The binder covers a patch of a DUF3052 family protein from Gryllotalpicola where short helices meet a strand and a loop rich in charged residues. Nonpolar side chains and exposed backbone lie among the charges.

Target sequence: MADTVAEHLQVKKGESIAIVGATAEQRALLLPLPEGSTEASVADADAVFAFSPDLDQLHRDLADLLPQLVNTRVVWLGYLKGGKGPLNRDIIARAVLEHGWRAIGNRPLNDEWSAVRVRPLKNDEDPLALRP

Starting design, a 92-residue minibinder: SEEEEIAAILEGYSDEEKRMILFVAVYRAYRANGASKQEAYRAHANGQYVKIMKYYVRRYLRRHKKKKKKKKKKDEDEDEDEDEDEDEDEDQ

Here is the predicted structure of the unmutated complex.
Amino acid sequence: MADTVAEHLQVKKGESIAIVGATAEQRALLLPLPEGSTEASVADADAVFAFSPDLDQLHRDLADLLPQLVNTRVVWLGYLKGGKGPLNRDIIARAVLEHGWRAIGNRPLNDEWSAVRVRPLKNDEDPLALRP
Amino acid sequence: SEEEEIAAILEGYSDEEKRMILFVAVYRAYRANGASKQEAYRAHANGQYVKIMKYYVRRYLRRHKKKKKKKKKKDEDEDEDEDEDEDEDEDQ
């Protein structure tokens, strides 16, 4: 059986998932979930997929979400690729640096959407030097 | 005031850069005083470590300038947490 989208984004079968801030279209990108996976709250999920409509809301969403996610195994921030929306890989990477996180990867969700993988900065990492 | 002193230290940095520097300074101050990672990440809005925040802002800037002068080596990212440059569909 082919892996689900979430499994291509490093989510394991049976892991819990939270999908946050998503429209119905965005949520559908992640369905079906991996075998054995269930939805959980942001605070309890093994993996979090978050969507924000623009940069101002992204900053508000990051301020709310990221402190809850410091021990979360996998965190992805989705965006519409190809310059068709207000967010992109570099914009997201710069935004998370203001919140003590950094981008570490980028993967397609489908032909139109991608996601940036993010994690907390490590003690020896310099956010000014990490800007794309 | 302490805020005015910090603002003077950070003069010349953009608002984006200031937010990056201040987050790191607060985080490191809390961790140095025994806070958990979660507490340190939440501390930014708390303000309780304002007195030592100047020290951590100056420490960060000194290290940043030192790294900049040496020019970042092409060392691999020792993090090894995940695939940092695997986007083959990125079209930005």

The binder's second helix lies across the target's Leu97, Glu98, Pro127 and Leu128, its third reaches Pro67, Val70 and Gly100, and its fourth meets Asp126. All structures and binding effects here are computed, with no experimental measurement behind them. Each design applies swaps to the binder and is compared with the running best.

## Design 1: E17G and M20Q

The binder's Glu17 touches target Leu128 and forms a salt bridge with Arg131, while Met20 rests against target Leu97, Glu98, Pro127, Leu128 and Arg131. The pair is predicted to impair binding, so the starting design stays. No reliable pose emerges. Losing a charge pair, loosening the helix with glycine and putting an amide among nonpolar groups could all contribute.

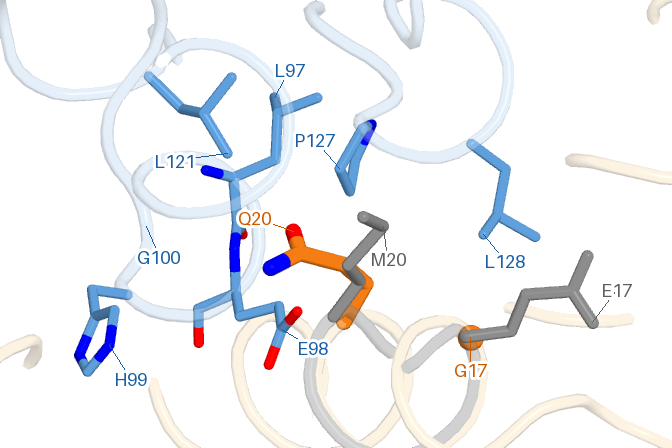
E17G and M20Q overlaid on the earlier pose, with old side chains gray, new ones orange, and target residues including Leu97, Pro127 and Leu128 blue. Dashes in these pictures mark polar contacts in a single prediction; only those that persist from model to model count as bonds in the text.

## Design 2: Y27R and K67R

The binder's Tyr27 grazes target Asn123, and Lys67 hydrogen-bonds to the backbone of target Asp124. The predicted effect is strongly positive, making this the running best. In a shifted pose, Arg27 bonds to the backbone of target Leu121 and Lys122, while Arg67 only brushes Asp126. Binder Phe23 trades target His99 for Leu121, and binder Arg28 loses its backbone bonds to the loop. Arginine suits exposed carbonyls, so Arg27 is the likelier contributor, though neither swap is tested alone.

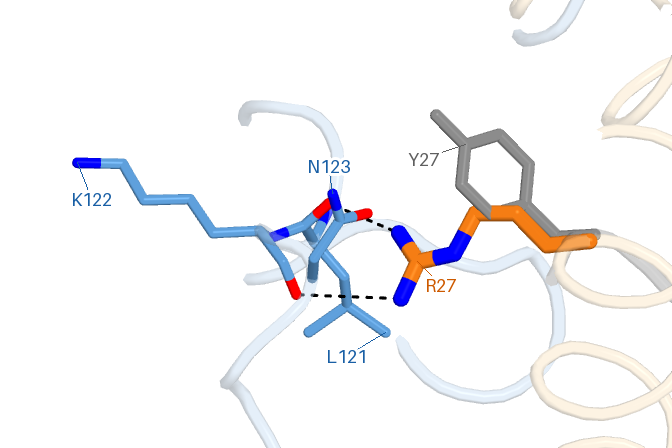
Y27R beside target Leu121, Lys122 and Asn123.

## Design 3: I52N

Ile52, in a binder loop, has no lasting contact with the target. The swap is predicted to improve binding and joins the running best. Asn52 makes no lasting contact either, although binder Phe23 regains target His99. Asparagine may suit the loop better, but the contacts offer no direct explanation.

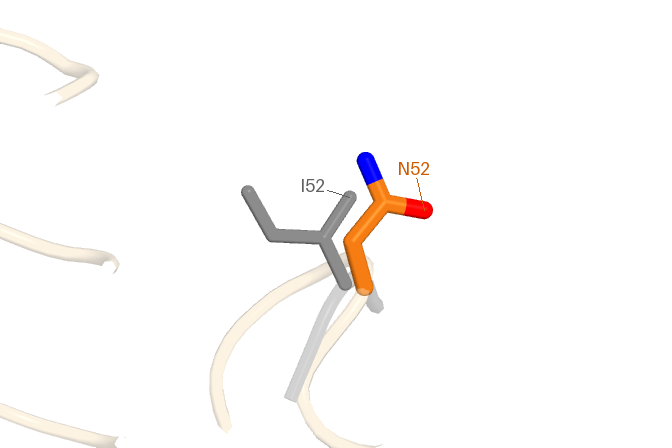
I52N, with no target residue near enough to draw.

## Design 4: F23Y and Q38G

The binder's Phe23 lies against target His99, Gly100 and Leu121, and Gln38 hydrogen-bonds to the backbone of target Pro67. Together the swaps are predicted to impair binding severely, and both are dropped. Tyr23 loses His99, and Gly38 hardly reaches Val70. Binder Tyr41 also moves its backbone bond from target Gly100 to His99. The added hydroxyl, the missing glutamine or both may unsettle this region.

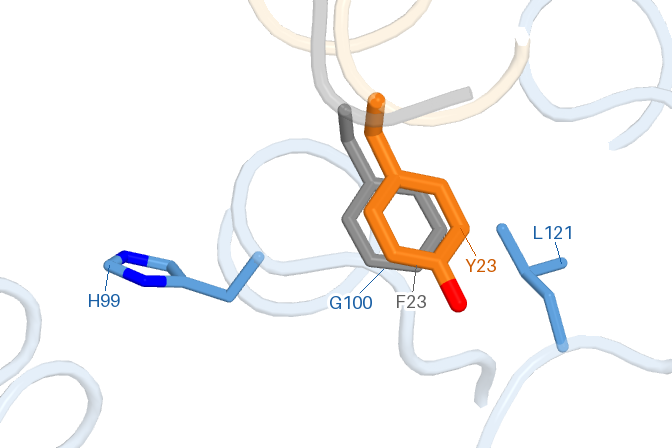
F23Y beside target His99, Gly100 and Leu121.

## Design 5: R19Y and Q38S

The binder's Arg19 forms a salt bridge with target Glu98, and Gln38 bonds to the backbone of target Pro67. The predicted effect is strongly negative, leaving the running best unchanged. Tyr19 touches Glu98 without pairing its charge, and Ser38 only skims Val70 and Asn71. Binder Tyr41 changes partners as in design 4, suggesting that Gln38 helps position it.

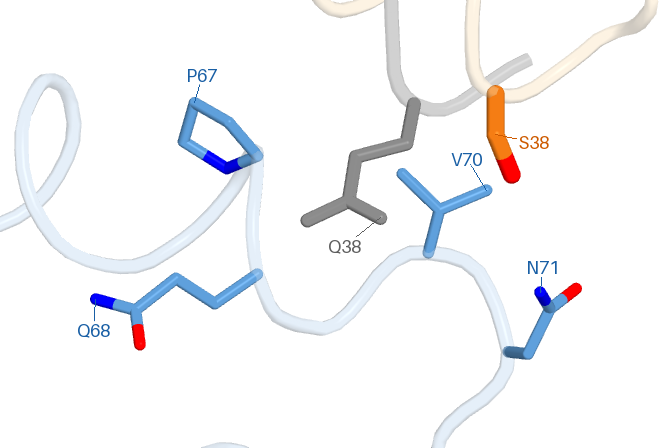
Q38S beside target Pro67, Gln68, Val70 and Asn71.

## Design 6: E17W and Q38F

Aromatic rings replace binder Glu17, which contacts target Leu128 and Arg131, and Gln38, which bonds to the backbone of target Pro67. This is predicted to impair binding greatly and is set aside. The pose is too uncertain to read. Neither ring can reproduce the polar interaction it replaces, a plausible cause.

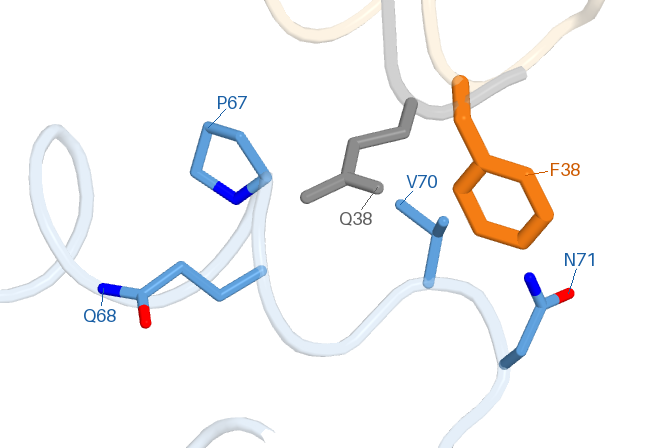
Q38F overlaid on the earlier pose, near target Pro67, Gln68, Val70 and Asn71.

## Design 7: V24W and K37W

The binder's Val24 touches target Pro127, and Lys37 lies along target Val70 and Pro120. The predicted effect is large and negative, so neither swap stays. Trp24 still meets Pro127, and Trp37 reaches Val70, Gly100 and Trp101. However, the pose shifts, and binder Arg27 loses both backbone bonds. The added bulk probably pushes the binder out of place.

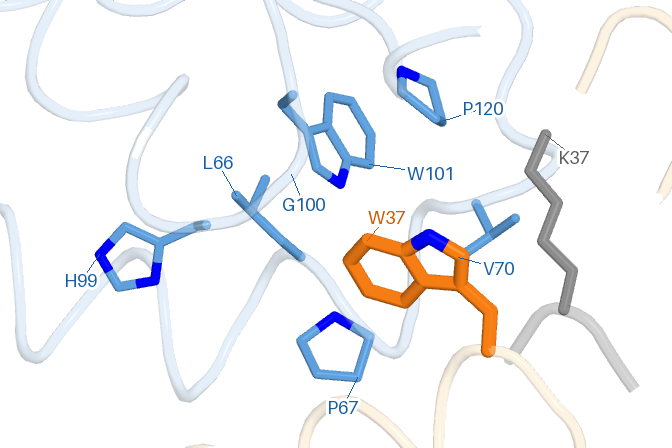
K37W near target Val70, Gly100, Trp101 and Pro120.

## Design 8: R27H and Y60F

The binder's Arg27 bonds to the backbone of target Leu121 and Lys122. Its Tyr60 bonds to target Asp126 and rests along Asp126, Pro127 and Leu128. The swaps are predicted to impair binding sharply and are discarded. The pose moves, His27 finds no stable partner, and Phe60 keeps the packing without the hydrogen bond. Arginine's reach, tyrosine's hydroxyl or both appear to matter.

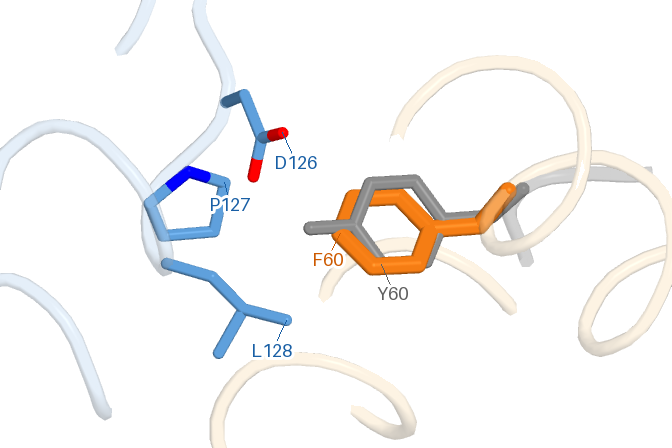
Y60F beside target Asp126, Pro127 and Leu128.

## Design 9: K37R and Y60E

Binder Lys37 contacts target Val70 and Pro120, while Tyr60 covers target Asp126 through Leu128. The running best holds, as the predicted effect is strongly negative. In an altered pose, Arg37 gains bonds to Asn71 and the Val70 backbone, but Glu60 loses all sustained contact. Removing the ring and placing an acid near Asp126 probably outweighs those gains.

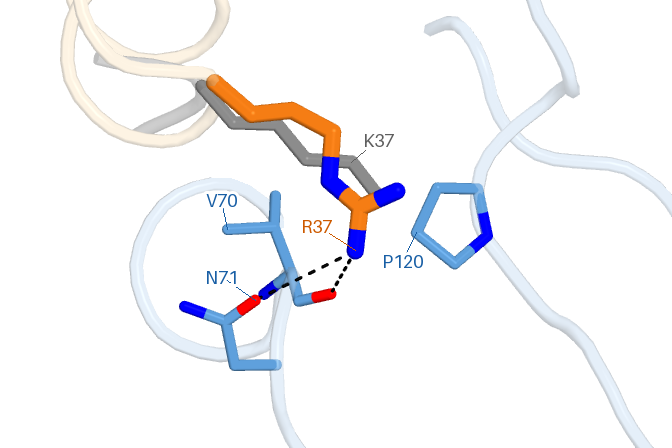
K37R beside target Val70, Asn71 and Pro120.

## Design 10: V24E and R42E

The binder's Val24 sits against target Pro127, and Arg42 touches target Pro67 and bonds to the backbone of target Asp64. Introducing two acids is predicted to impair binding substantially, and neither is kept. Glu24 merely grazes Leu121 and Glu42 grazes Pro67, while a shift costs binder Arg27 its backbone bonds. Glutamate likely suits neither a nonpolar contact nor a site needing a hydrogen-bond donor.

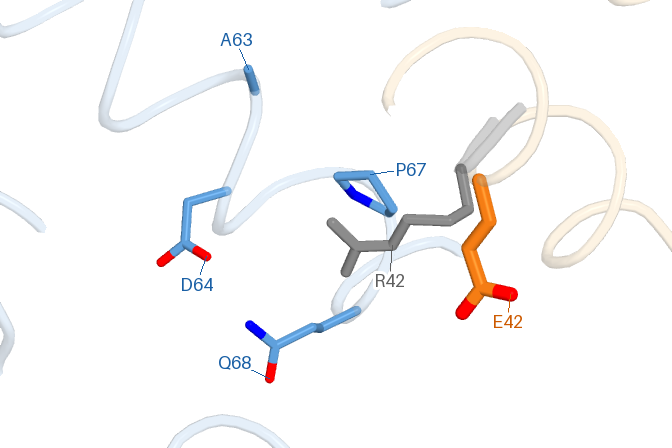
R42E near target Ala63, Asp64, Pro67 and Gln68.

## Design 11: D91S

Asp91, in the binder's tail, hydrogen-bonds to target Asn123. The predicted effect is neutral, and the swap is not adopted. The pose shifts and Ser91 has no regular partner, so the original bond probably contributes little.

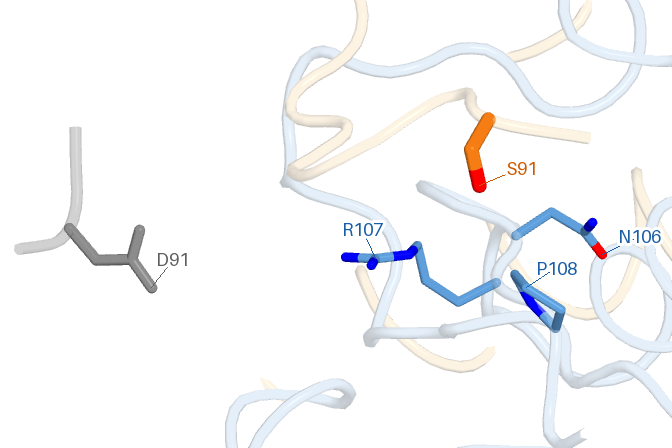
D91S with the old binder overlaid on the new pose, near target Asn106, Arg107 and Pro108.

## Design 12: F23Y and H64K

The binder's Phe23 contacts target His99, Gly100 and Leu121, while His64 bonds to target Asp126 and touches Leu128. This combination is predicted to impair binding heavily and goes no further. Tyr23 again loses His99. Lys64 keeps only Leu128, despite a charge that could complement Asp126, and binder Tyr60 comes away from target Pro127 and Leu128. Histidine's ring may support that tyrosine, but either swap could be responsible.

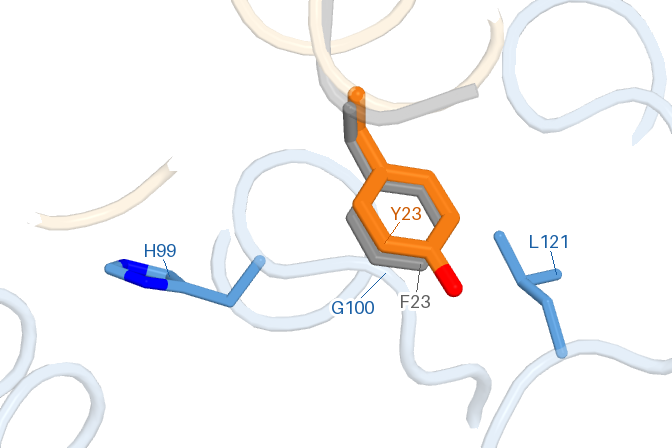
F23Y with target His99, Gly100 and Leu121.

## Design 13: K68M

Lys68, on the binder's fourth helix, has no persistent target contact. Predicted binding is essentially unchanged, so lysine stays. Met68 does reach target Ala129, but this small peripheral contact seems to add little.

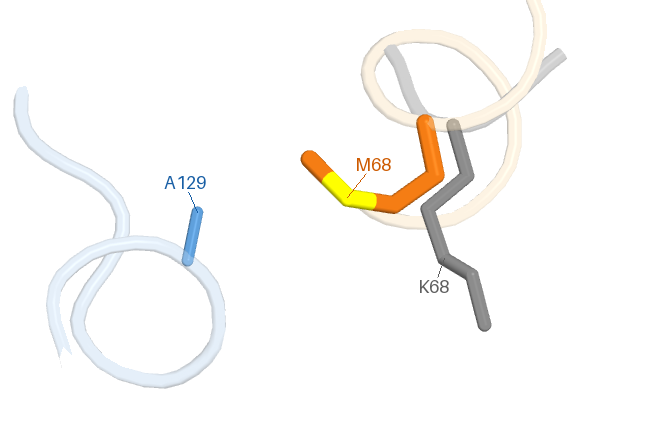
K68M beside target Ala129.

## Design 14: M20I and H44F

The binder's Met20 sits among target Leu97, Glu98, Pro127, Leu128 and Arg131, and His44 lightly touches target Glu98 and His99. The pair is predicted to improve binding, and both swaps enter the running best. Ile20 keeps the same partners, Phe44 just brushes Glu98, and binder Arg27 loses its bond to target Lys122. Isoleucine may fit more snugly, or phenylalanine may firm up the binder, but the contacts do not settle it.

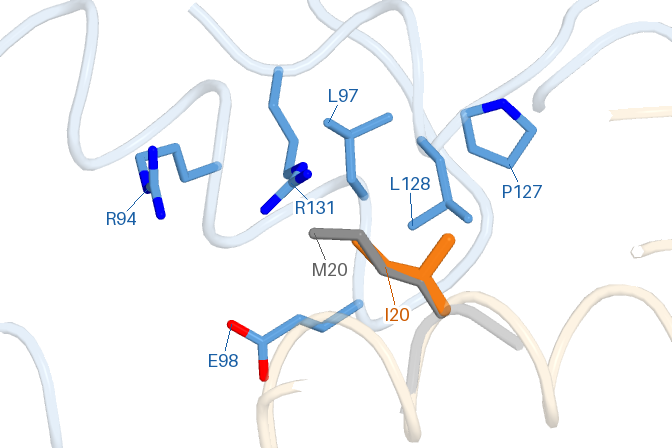
M20I among target Arg94, Leu97, Glu98, Pro127, Leu128 and Arg131.

## Design 15: F23L

The binder's Phe23 spans target His99, Gly100 and Leu121. On its own, this swap has a strongly negative predicted effect and is rejected. Leu23 keeps His99 and Gly100 but misses Leu121, the pose shifts, and binder Ile20 loses target Arg131. Since tyrosine also gives up one partner, the site seems to need phenylalanine's particular shape, beyond simple hydrophobicity.

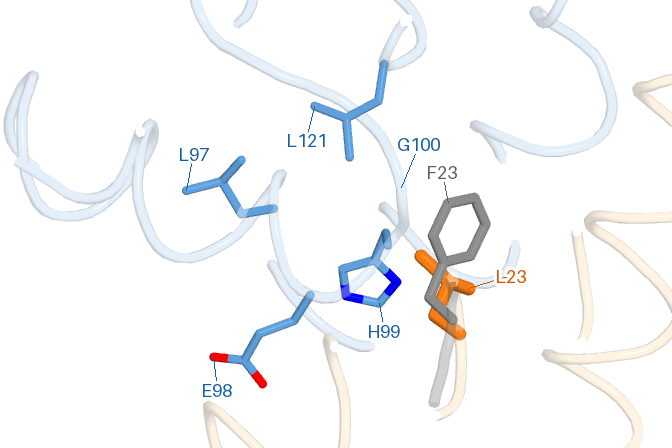
F23L near target His99, Gly100 and Leu121.

## Design 16: V24F

The binder's Val24 contacts target Pro127. Phenylalanine here is predicted to impair binding considerably, so valine remains. Phe24 touches both Pro127 and Leu121, but binder Phe23 loses Leu121 and Tyr60 loses its bond to the target's Leu128 backbone. The larger ring apparently crowds its neighbors, as tryptophan may in design 7.

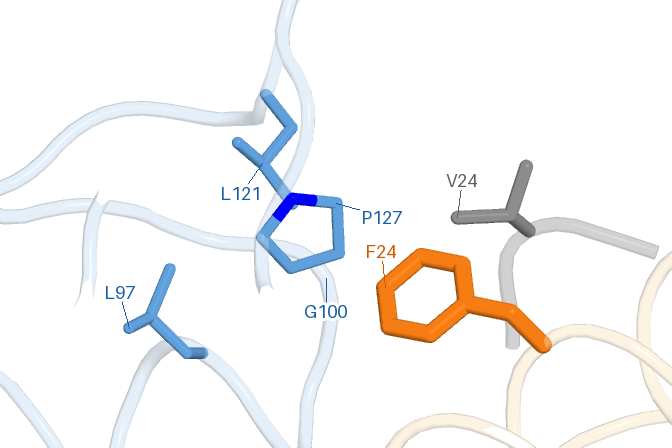
V24F near target Leu97, Gly100, Leu121 and Pro127.

## Design 17: D75G

Asp75, in the binder's tail, makes no consistent target contact. The swap has no appreciable predicted effect and is not carried forward. Gly75 also lacks a partner, as fits a position outside the interface.

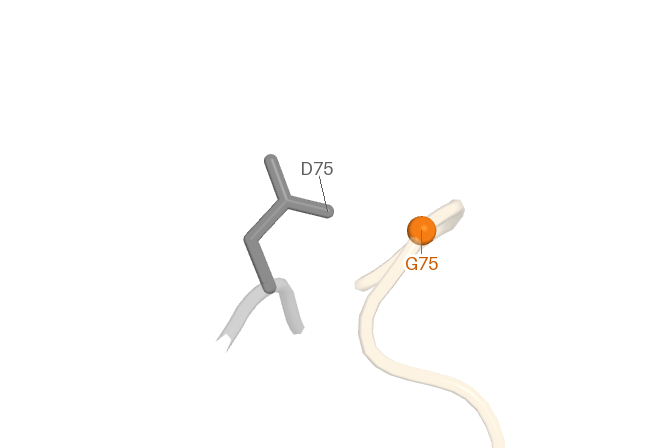
D75G with the old binder overlaid on the new pose and no target residue close enough to show.

## What the target wants

Design 14 is the best overall, carrying M20I, Y27R, H44F, I52N and K67R. It is predicted to improve binding greatly over the start, and its interface is modelled with confidence.

Final sequence: SEEEEIAAILEGYSDEEKRIILFVAVRRAYRANGASKQEAYRAFANGQYVKNMKYYVRRYLRRHKKRKKKKKKKDEDEDEDEDEDEDEDEDQ

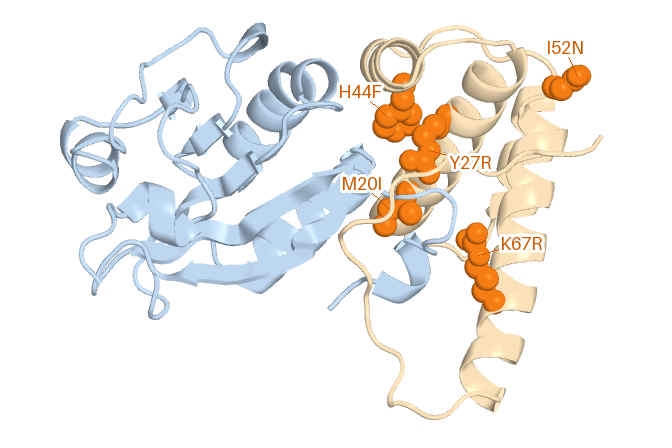
The final complex, with the target pale blue, the binder pale orange and side chains that differ from the start as orange spheres.

The predictions favor a closely fitted nonpolar center on the binder's second helix: Ile20 against target Leu97, Pro127 and Leu128, Phe23 across His99, Gly100 and Leu121, and a small Val24 on Pro127. Positions 23 and 24 have the clearest evidence, because each is swapped alone.

Around that center, they favor side chains that bond to the target's backbone: binder Arg27 to Leu121, Gln38 to Pro67 and Tyr41 to Gly100. Binder Tyr60 and His64 both bond to target Asp126 while covering Leu128, and binder Glu17 and Arg19 pair with target Arg131 and Glu98. These preferences are less certain, since they rest on paired swaps or, for Tyr41, on contacts alone.

The predictions argue against bulk or charge at binder position 24, leucine or tyrosine at 23, replacing Gln38, and acids at 42 or 60. Swaps at 68, 75 and 91 make little predicted difference, and a new contact is unlikely to help if it displaces those at the center.